Interviewer: The target is a phosphoribosyl transferase from Archangiaceae: MSTPFRHRTEAGEMLARLLSHLAGREDITVRALPPGGVPVAFEVARALEAPLDLAVVQPILHTMGAPGREVTLGLLGYPAAMQLHDATLNALNLSDEALDHAIACARQQLRQRVRAMRPSAPALSVEGRTVVVVDDGTAAGVALRRAAGLLRRAGARALVAAVPVGAKEGLRLLASEFEEVVCCSRPEPFVAVPEWYESYPEVTDAQVRELLSRAWNRGMPRETSEGCR

The starting nanobody, numbered sequentially along its chain, is: EVQLVESGGGLVKPGGSLRLSCAASGFTLSRRLLAWFRQAPGKEREFVSAIFGLGGTKYADSVKGRFTISRDNAKNSLYLQMNSLRAEDTAVYYCAASEIVSFIGYSEAWDVWGQGTLVTVSS

Predicted complex (target, then binder):
Amino acid sequence: MSTPFRHRTEAGEMLARLLSHLAGREDITVRALPPGGVPVAFEVARALEAPLDLAVVQPILHTMGAPGREVTLGLLGYPAAMQLHDATLNALNLSDEALDHAIACARQQLRQRVRAMRPSAPALSVEGRTVVVVDDGTAAGVALRRAAGLLRRAGARALVAAVPVGAKEGLRLLASEFEEVVCCSRPEPFVAVPEWYESYPEVTDAQVRELLSRAWNRGMPRETSEGCR
Amino acid sequence: EVQLVESGGGLVKPGGSLRLSCAASGFTLSRRLLAWFRQAPGKEREFVSAIFGLGGTKYADSVKGRFTISRDNAKNSLYLQMNSLRAEDTAVYYCAASEIVSFIGYSEAWDVWGQGTLVTVSS
Repeated sequence: MSTPFRHRTEAGEMLARLLSHLAGREDITVRALPPGGVPVAFEVARALEAPLDLAVVQPILHTMGAPGREVTLGLLGYPAAMQLHDATLNALNLSDEALDHAIACARQQLRQRVRAMRPSAPALSVEGRTVVVVDDGTAAGVALRRAAGLLRRAGARALVAAVPVGAKEGLRLLASEFEEVVCCSRPEPFVAVPEWYESYPEVTDAQVRELLSRAWNRGMPRETSEGCR
Repeated sequence: EVQLVESGGGLVKPGGSLRLSCAASGFTLSRRLLAWFRQAPGKEREFVSAIFGLGGTKYADSVKGRFTISRDNAKNSLYLQMNSLRAEDTAVYYCAASEIVSFIGYSEAWDVWGQGTLVTVSS
């Protein structure tokens, strides 16, 4: 069994070595599940010389009859994609107005989350690309599978799930949604993601923004600012 | 029952060619990490070649340019074409499969193993 990673940077460096068969491909793009996936994905994107951006998933929620009960009607994604859960919608028989309200609320929440974590820049398209979706670990695979569904709807040609550590059951579930599943360690017993890191600090919105900015600048010559006078 | 079964081993002269096959039953090989390993008498098992779910390949330095790994999803089979064989290629050859890409040199990285097929390169 593997020893715990010291921190997310080390985990990302080790994960990147398992992705070397993808290095140099022009169609590769890396998407981080924020916030914890971003430091890991930064190292992966650097090693693959591939673009880095976020994959943010926002549930579309509706409050059911009992107070405090919520049901998920679907998912919204950054970059823009929507997946409605038709069976749930049919079972609930919601008015068009109730559905539109839930979607509008989810869109506002998604915009606020993206603005907090991401510098202003056009979203990089996933259309026709092989997307490497990265998190710092996974227990049940839920976040990665939700992201997979949205990225397919956004036009991704192929999906790779990549995490430094994961529970065996959750990783197996990913295999049906992703063309490749890449993982450094599959400990048994798993327990929880934080147990596999010696240092597991909160990743702040400011840190996410800093890492994205660094990733976006790594391929640009600094003296090419002709428009700057 | 989940199984991998190798075939195609045998005796061949130096410079000759041989094609190994590995048939899967009880599961599909598509989109899996698949590999060939070999173990010569008295030596540790060593990596020969791998093919990834998206089609990428890797080869050990000792076999690059001589061996070719491939997969036939319709026949649920993995192949190793071995050309320009040498005495040092004499070994039992094993196929292996995993759903998860991990460090390929560790035996824990592989979920399923075949029983092996003997290749002897001799005059």

Designer: All structures and effects here come from computation, and none from experiment.

Interviewer: How does predicted affinity change with V101P in the binder?

Designer: Predicted affinity falls sharply. Val101, in CDR3, lies against target Val182 and forms backbone hydrogen bonds with Val181 and Cys183 on the same strand. The proline variant has no reliable placement. Proline lacks an amide hydrogen and restricts the backbone, so it probably breaks this strand pairing.

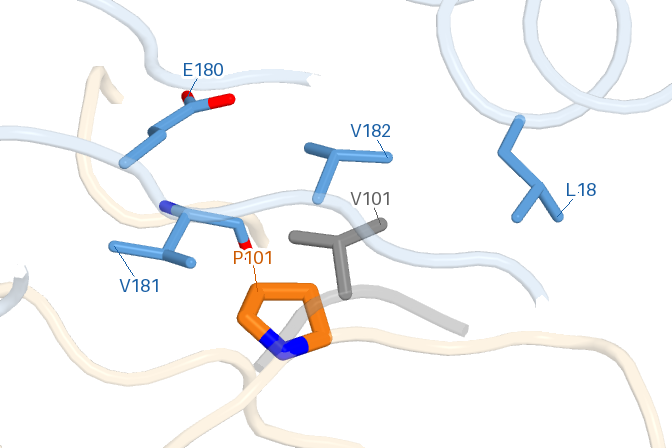
V101P near target Val181 and Val182, with the old side chain gray, the new one orange and target residues blue. Only one of the repeated predictions is pictured each time, with dashes for its possible hydrogen bonds; the text goes by what most predictions agree on, which may be fewer bonds.

Interviewer: Gain, loss or no change from F52Y?

Designer: A predicted gain, making this the current lead. The CDR2 ring rests against target His21 both before and after. The added hydroxyl may suit a partly exposed site, but no new contact explains the improvement.

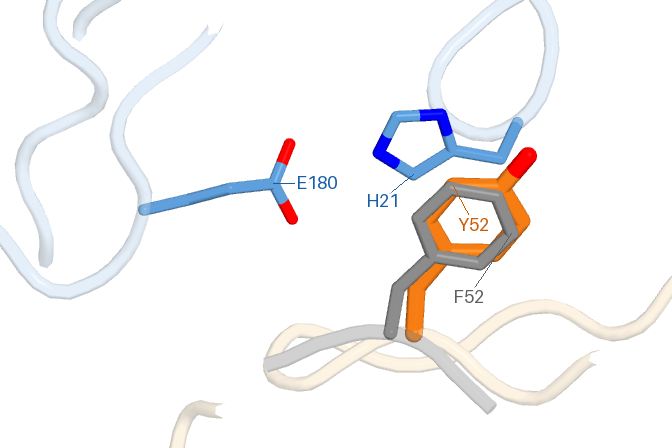
F52Y beside target His21 and Glu180.

Interviewer: Is the L54K/V101R variant a stronger or weaker binder than the current lead?

Designer: A far weaker one, as modelled. Binder Leu54 touches target Glu179 and Glu180, and Val101 also reaches Glu180. Positive charges might seem suited to those acids, yet no dependable complex emerges. Lost nonpolar packing could be responsible, though the two effects cannot be separated.

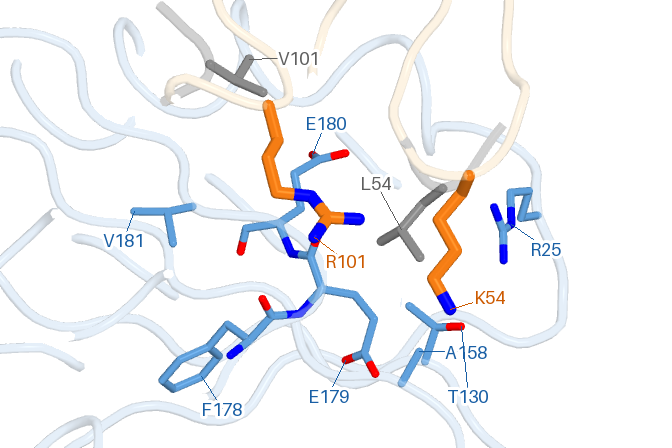
L54K/V101R laid onto the earlier pose, near target Arg25, Glu179, Glu180 and Val181.

Interviewer: Does E99L enhance binding?

Designer: No, predicted binding is essentially unaltered, and the current lead stays. Glu99 in CDR3 touches target Ala175, while leucine also lies against Arg172. Binder Arg31 gains a salt bridge to target Glu179 but loses its hydrogen bond to the Phe178 backbone, so the changes may offset each other.

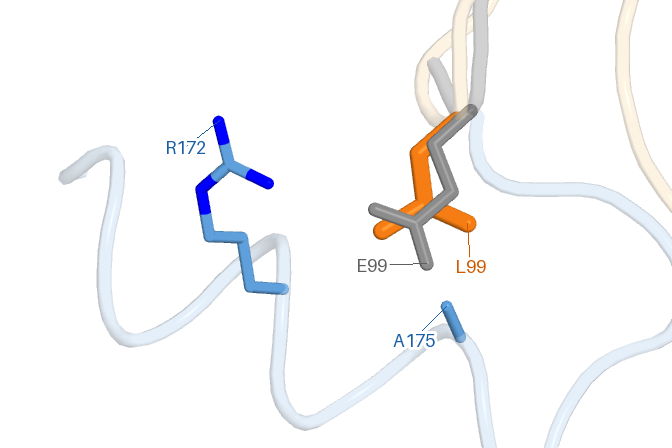
E99L beside target Arg172 and Ala175.

Interviewer: Would you categorise L54E/F103L as affinity-enhancing, affinity-reducing or affinity-neutral?

Designer: Strongly affinity-reducing in the prediction, with no trustworthy pose. Binder Phe103 sits against target Met14, Leu18 and Cys184, a nonpolar patch that leucine may fill less well. Glutamate at binder position 54 would also face the like charges of target Glu179 and Glu180. Either substitution could cause the loss.

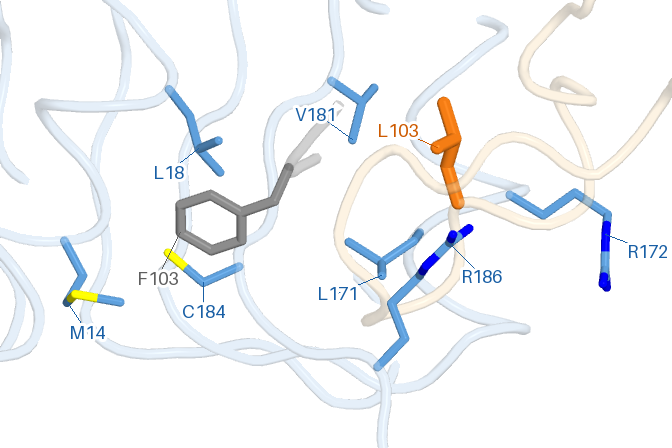
F103L laid onto the earlier pose, near target Met14, Leu18 and Cys184.

Interviewer: What happens to predicted affinity with G56A/K58E?

Designer: Predicted affinity rises, and both substitutions join F52Y in the current lead. In CDR2, Gly56 has no steady contact, whereas alanine reaches target His21. Binder Lys58 gives up a hydrogen bond to target Ser20, which the glutamate only grazes. Elsewhere, binder Arg31 gains a salt bridge to target Glu179. The extra packing around His21 is a plausible contributor, but this step isolates neither substitution.

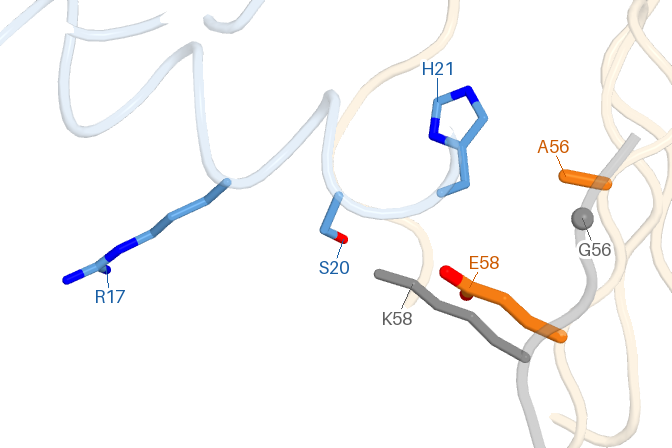
G56A/K58E near target Arg17, Ser20 and His21.

Interviewer: Is Y52N/I100V a gain, a loss or no change?

Designer: A large predicted loss. Binder Tyr52 covers target His21, and Ile100 nestles among target Leu171, Val181 and Arg186. With both side chains smaller, the binder cannot be placed with confidence. Reduced packing at either site, or both, may be the reason.

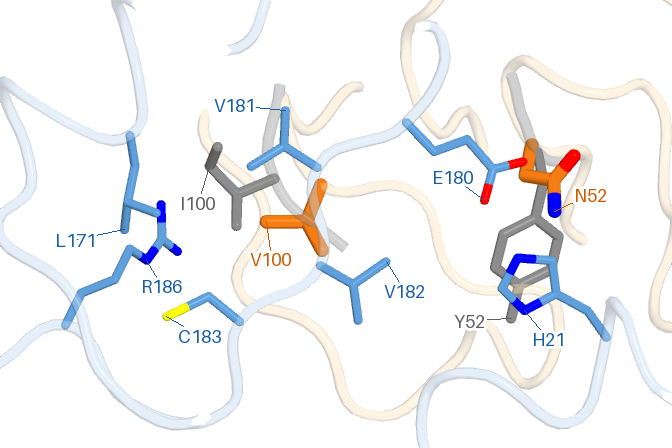
Y52N/I100V laid onto the earlier pose, near target His21, Leu171, Val181 and Arg186.

Interviewer: Does I100Q alone make a stronger or a weaker binder?

Designer: A much weaker one is predicted. Isoleucine's contacts with target Leu171, Val181 and Arg186 give way to an uncertain pose. Glutamine is similar in size but polar, so this single substitution suggests that the site needs a hydrophobic side chain. Burying an amide without hydrogen-bond partners is generally costly.

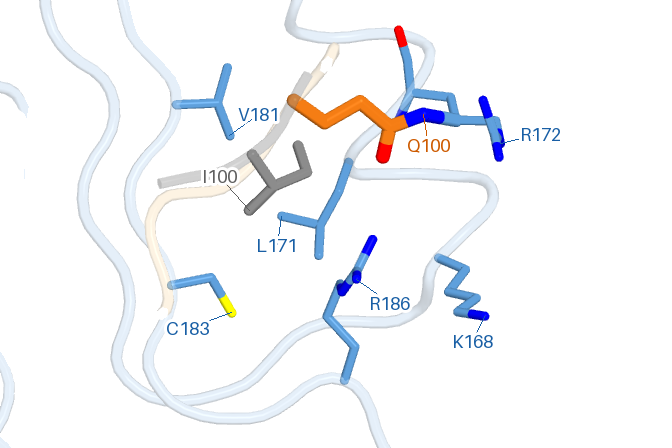
I100Q among target Leu171, Val181 and Arg186.

Interviewer: Does E99L/Y106Q enhance binding?

Designer: Yes, it enhances predicted binding, and both substitutions enter the current lead. Binder Glu99 at this point forms a salt bridge with target Arg172; leucine packs against that arginine instead and keeps the Ala175 contact. Binder Tyr106 has no steady partner, and glutamine merely brushes target Met1. Binder Arg31 adds a hydrogen bond to the Ala175 backbone. E99L alone is neutral in the earlier step, but the background has since changed, so Y106Q cannot simply take the credit.

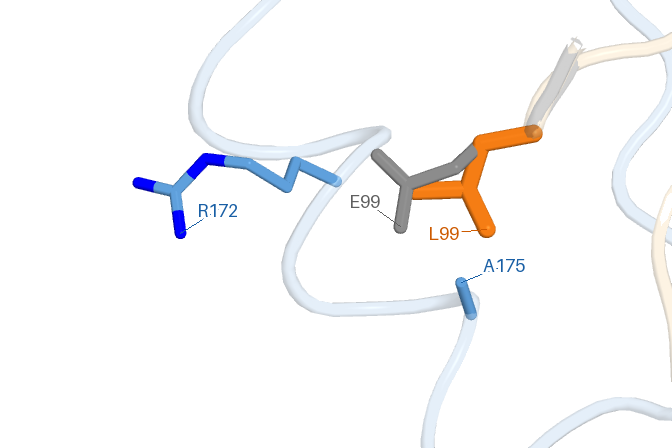
E99L against target Arg172 and Ala175.

Interviewer: How would you categorise V101I/S102G?

Designer: Affinity-neutral by prediction, so it is not carried forward. Binder Ile101 preserves the strand pairing and adds contact with target Glu180. Glycine removes the hydrogen bonds from binder Ser102 to the backbone of target Cys183 and Cys184. Those bonds appear dispensable here, although the isoleucine could be compensating.

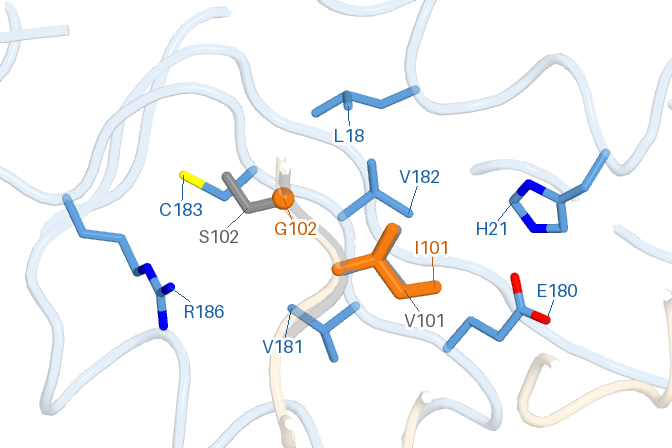
V101I/S102G along target Glu180, Val181, Val182 and Cys183.

Interviewer: Describe the change in predicted affinity from V101I/F103Y.

Designer: Predicted affinity holds steady, leaving the current lead in place. Binder Ile101 again reaches target Glu180. Tyr103 keeps the phenylalanine's contacts with target Leu18 and Cys184 but loses Met1 and Met14. Retaining the strand pairing and a similar ring may be enough.

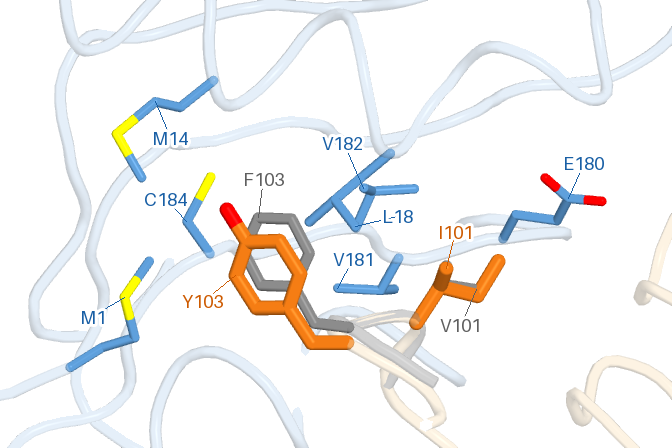
V101I/F103Y near target Met14, Leu18, Glu180, Val182 and Cys184.

Interviewer: Gain, loss or no change from Y52K/I100E?

Designer: A large computed loss, with no credible bound arrangement. Lysine removes the binder's ring from target His21, while glutamate puts a charge beside target Leu171 and Val181. Nearby target Arg186 evidently offers no rescue. That agrees with I100Q, though the lysine may also contribute.

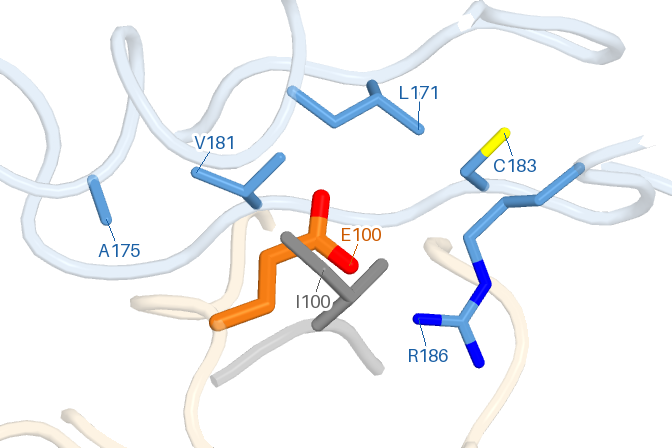
I100E laid onto the earlier pose, near target Leu171, Val181 and Arg186.

Interviewer: Which better describes V101L/F103W, stronger or weaker than the current lead?

Designer: Weaker, as predicted. Binder Leu101 keeps the backbone bonds and adds target Leu18. Trp103 loses target Met1 but gains Arg17 and a hydrogen bond to the Cys184 backbone, and binder Asp111 gains a salt bridge to target Arg172. These contacts do not explain the decline. Two larger side chains meeting at Leu18 might crowd the site.

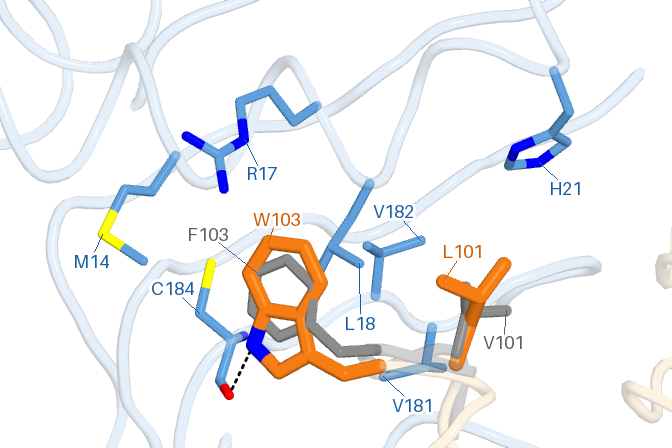
V101L/F103W near target Met14, Arg17, Leu18, Val182 and Cys184.

Interviewer: Does Y52D/G53T enhance binding?

Designer: No, it greatly reduces predicted binding. Binder Asp52 loses the tyrosine's hold on target His21, and Thr53 lacks the glycine's backbone hydrogen bond to target Glu180, only skimming Leu18. The binder shifts, its Arg31 moving from target Ala175 and Ser176 to Leu18 and His21. The original CDR2 pair probably helps set the orientation.

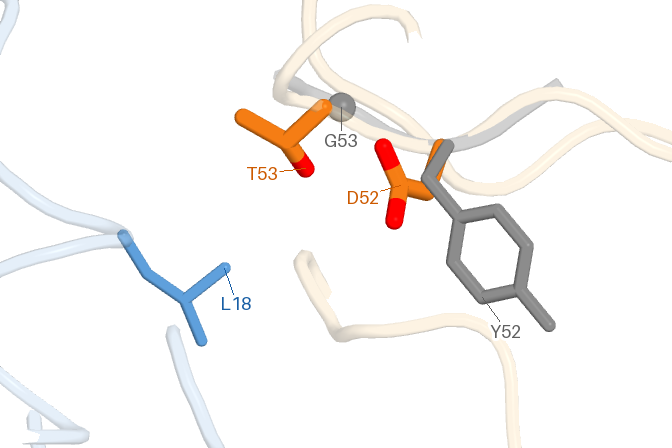
Y52D/G53T near target Leu18, with the old binder laid onto the new pose.

Interviewer: Is V101A affinity-enhancing, affinity-reducing or affinity-neutral?

Designer: Affinity-reducing, as computed. Alanine retains the backbone bonds to target Val181 and Cys183 and still touches Val182. Since the partners are the same, the likely cost is less buried nonpolar surface. The surviving strand pairing may explain why the loss is milder than with proline.

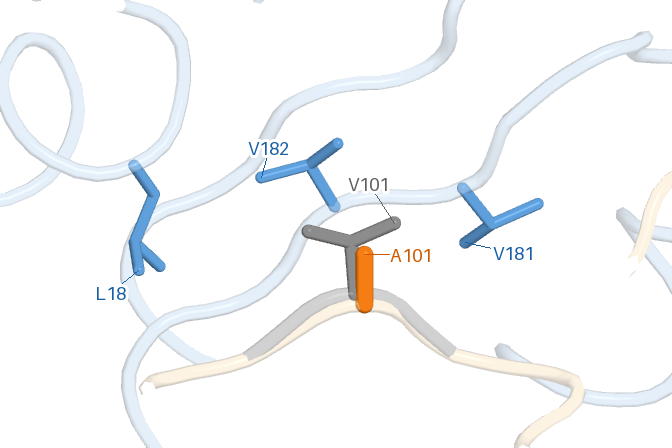
V101A beside target Leu18, Val181 and Val182.

Interviewer: How does predicted affinity respond to G53A/F103Y?

Designer: Predicted affinity stays about level, and neither substitution is kept. Binder Ala53 loses the backbone bond to target Glu180, while neighbouring Tyr52 gains contact with that glutamate. Binder Tyr103 again lies on target Leu18 and Cys184. Glycine therefore seems not to be essential at position 53.

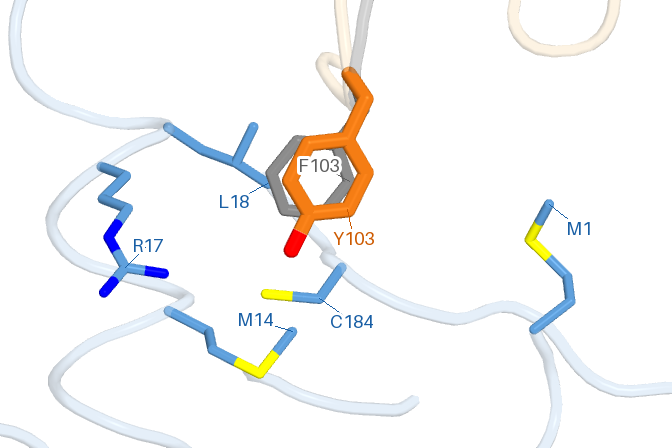
F103Y near target Met1, Met14, Leu18 and Cys184.

Interviewer: Does R32Y bring a gain, a loss or no change?

Designer: No appreciable predicted change, so the current lead stands. Neither arginine nor tyrosine at this CDR1 position makes lasting contact with the target, which probably explains the tolerance.

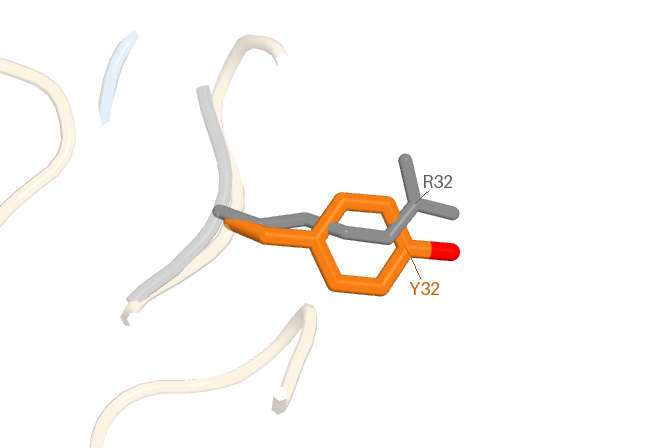
R32Y, with no target residue close enough to be drawn.

Interviewer: Which design comes out best overall?

Designer: The one carrying F52Y/G56A/K58E/E99L/Y106Q. It is predicted to bind far better than the start, with a confidently modelled interface. Its sequence is: EVQLVESGGGLVKPGGSLRLSCAASGFTLSRRLLAWFRQAPGKEREFVSAIYGLGATEYADSVKGRFTISRDNAKNSLYLQMNSLRAEDTAVYYCAASLIVSFIGQSEAWDVWGQGTLVTVSS

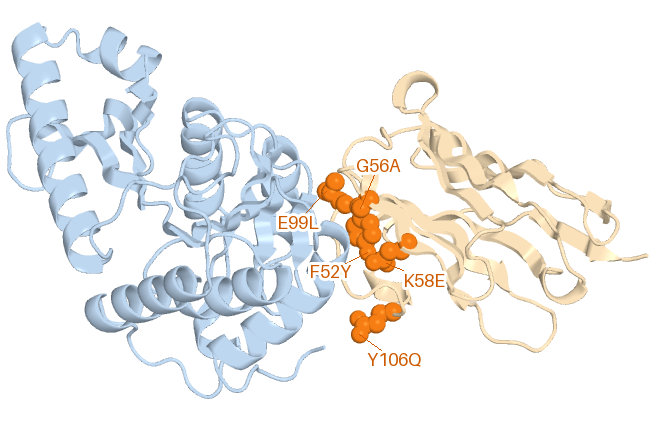
The final complex, with the target pale blue, the binder pale orange and the side chains that differ from the start as orange spheres.

Interviewer: What does this target want from a binder?

Designer: The predictions favor a CDR3 that pairs its backbone with the target strand from Val181 to Cys183 and surrounds that pairing with well-sized nonpolar side chains. On the binder, that means isoleucine at 100, valine or perhaps isoleucine at 101, and phenylalanine or tyrosine at 103, facing target Leu18 and Cys184.

In CDR2, they favor tyrosine at 52 against target His21, a small residue at 53, and keeping leucine at 54 over target Glu179 and Glu180. Binder Ala56 with Glu58, and Leu99 with Gln106, are supported as pairs. Binder Arg31 supplies a salt bridge to target Glu179, though no substitution tests it.

They most clearly disfavor proline or alanine at 101 and glutamine at 100. Paired substitutions also caution against charges at 52, 54, 100 or 101, and against combining Leu101 with Trp103, where extra contacts come with weaker predicted binding.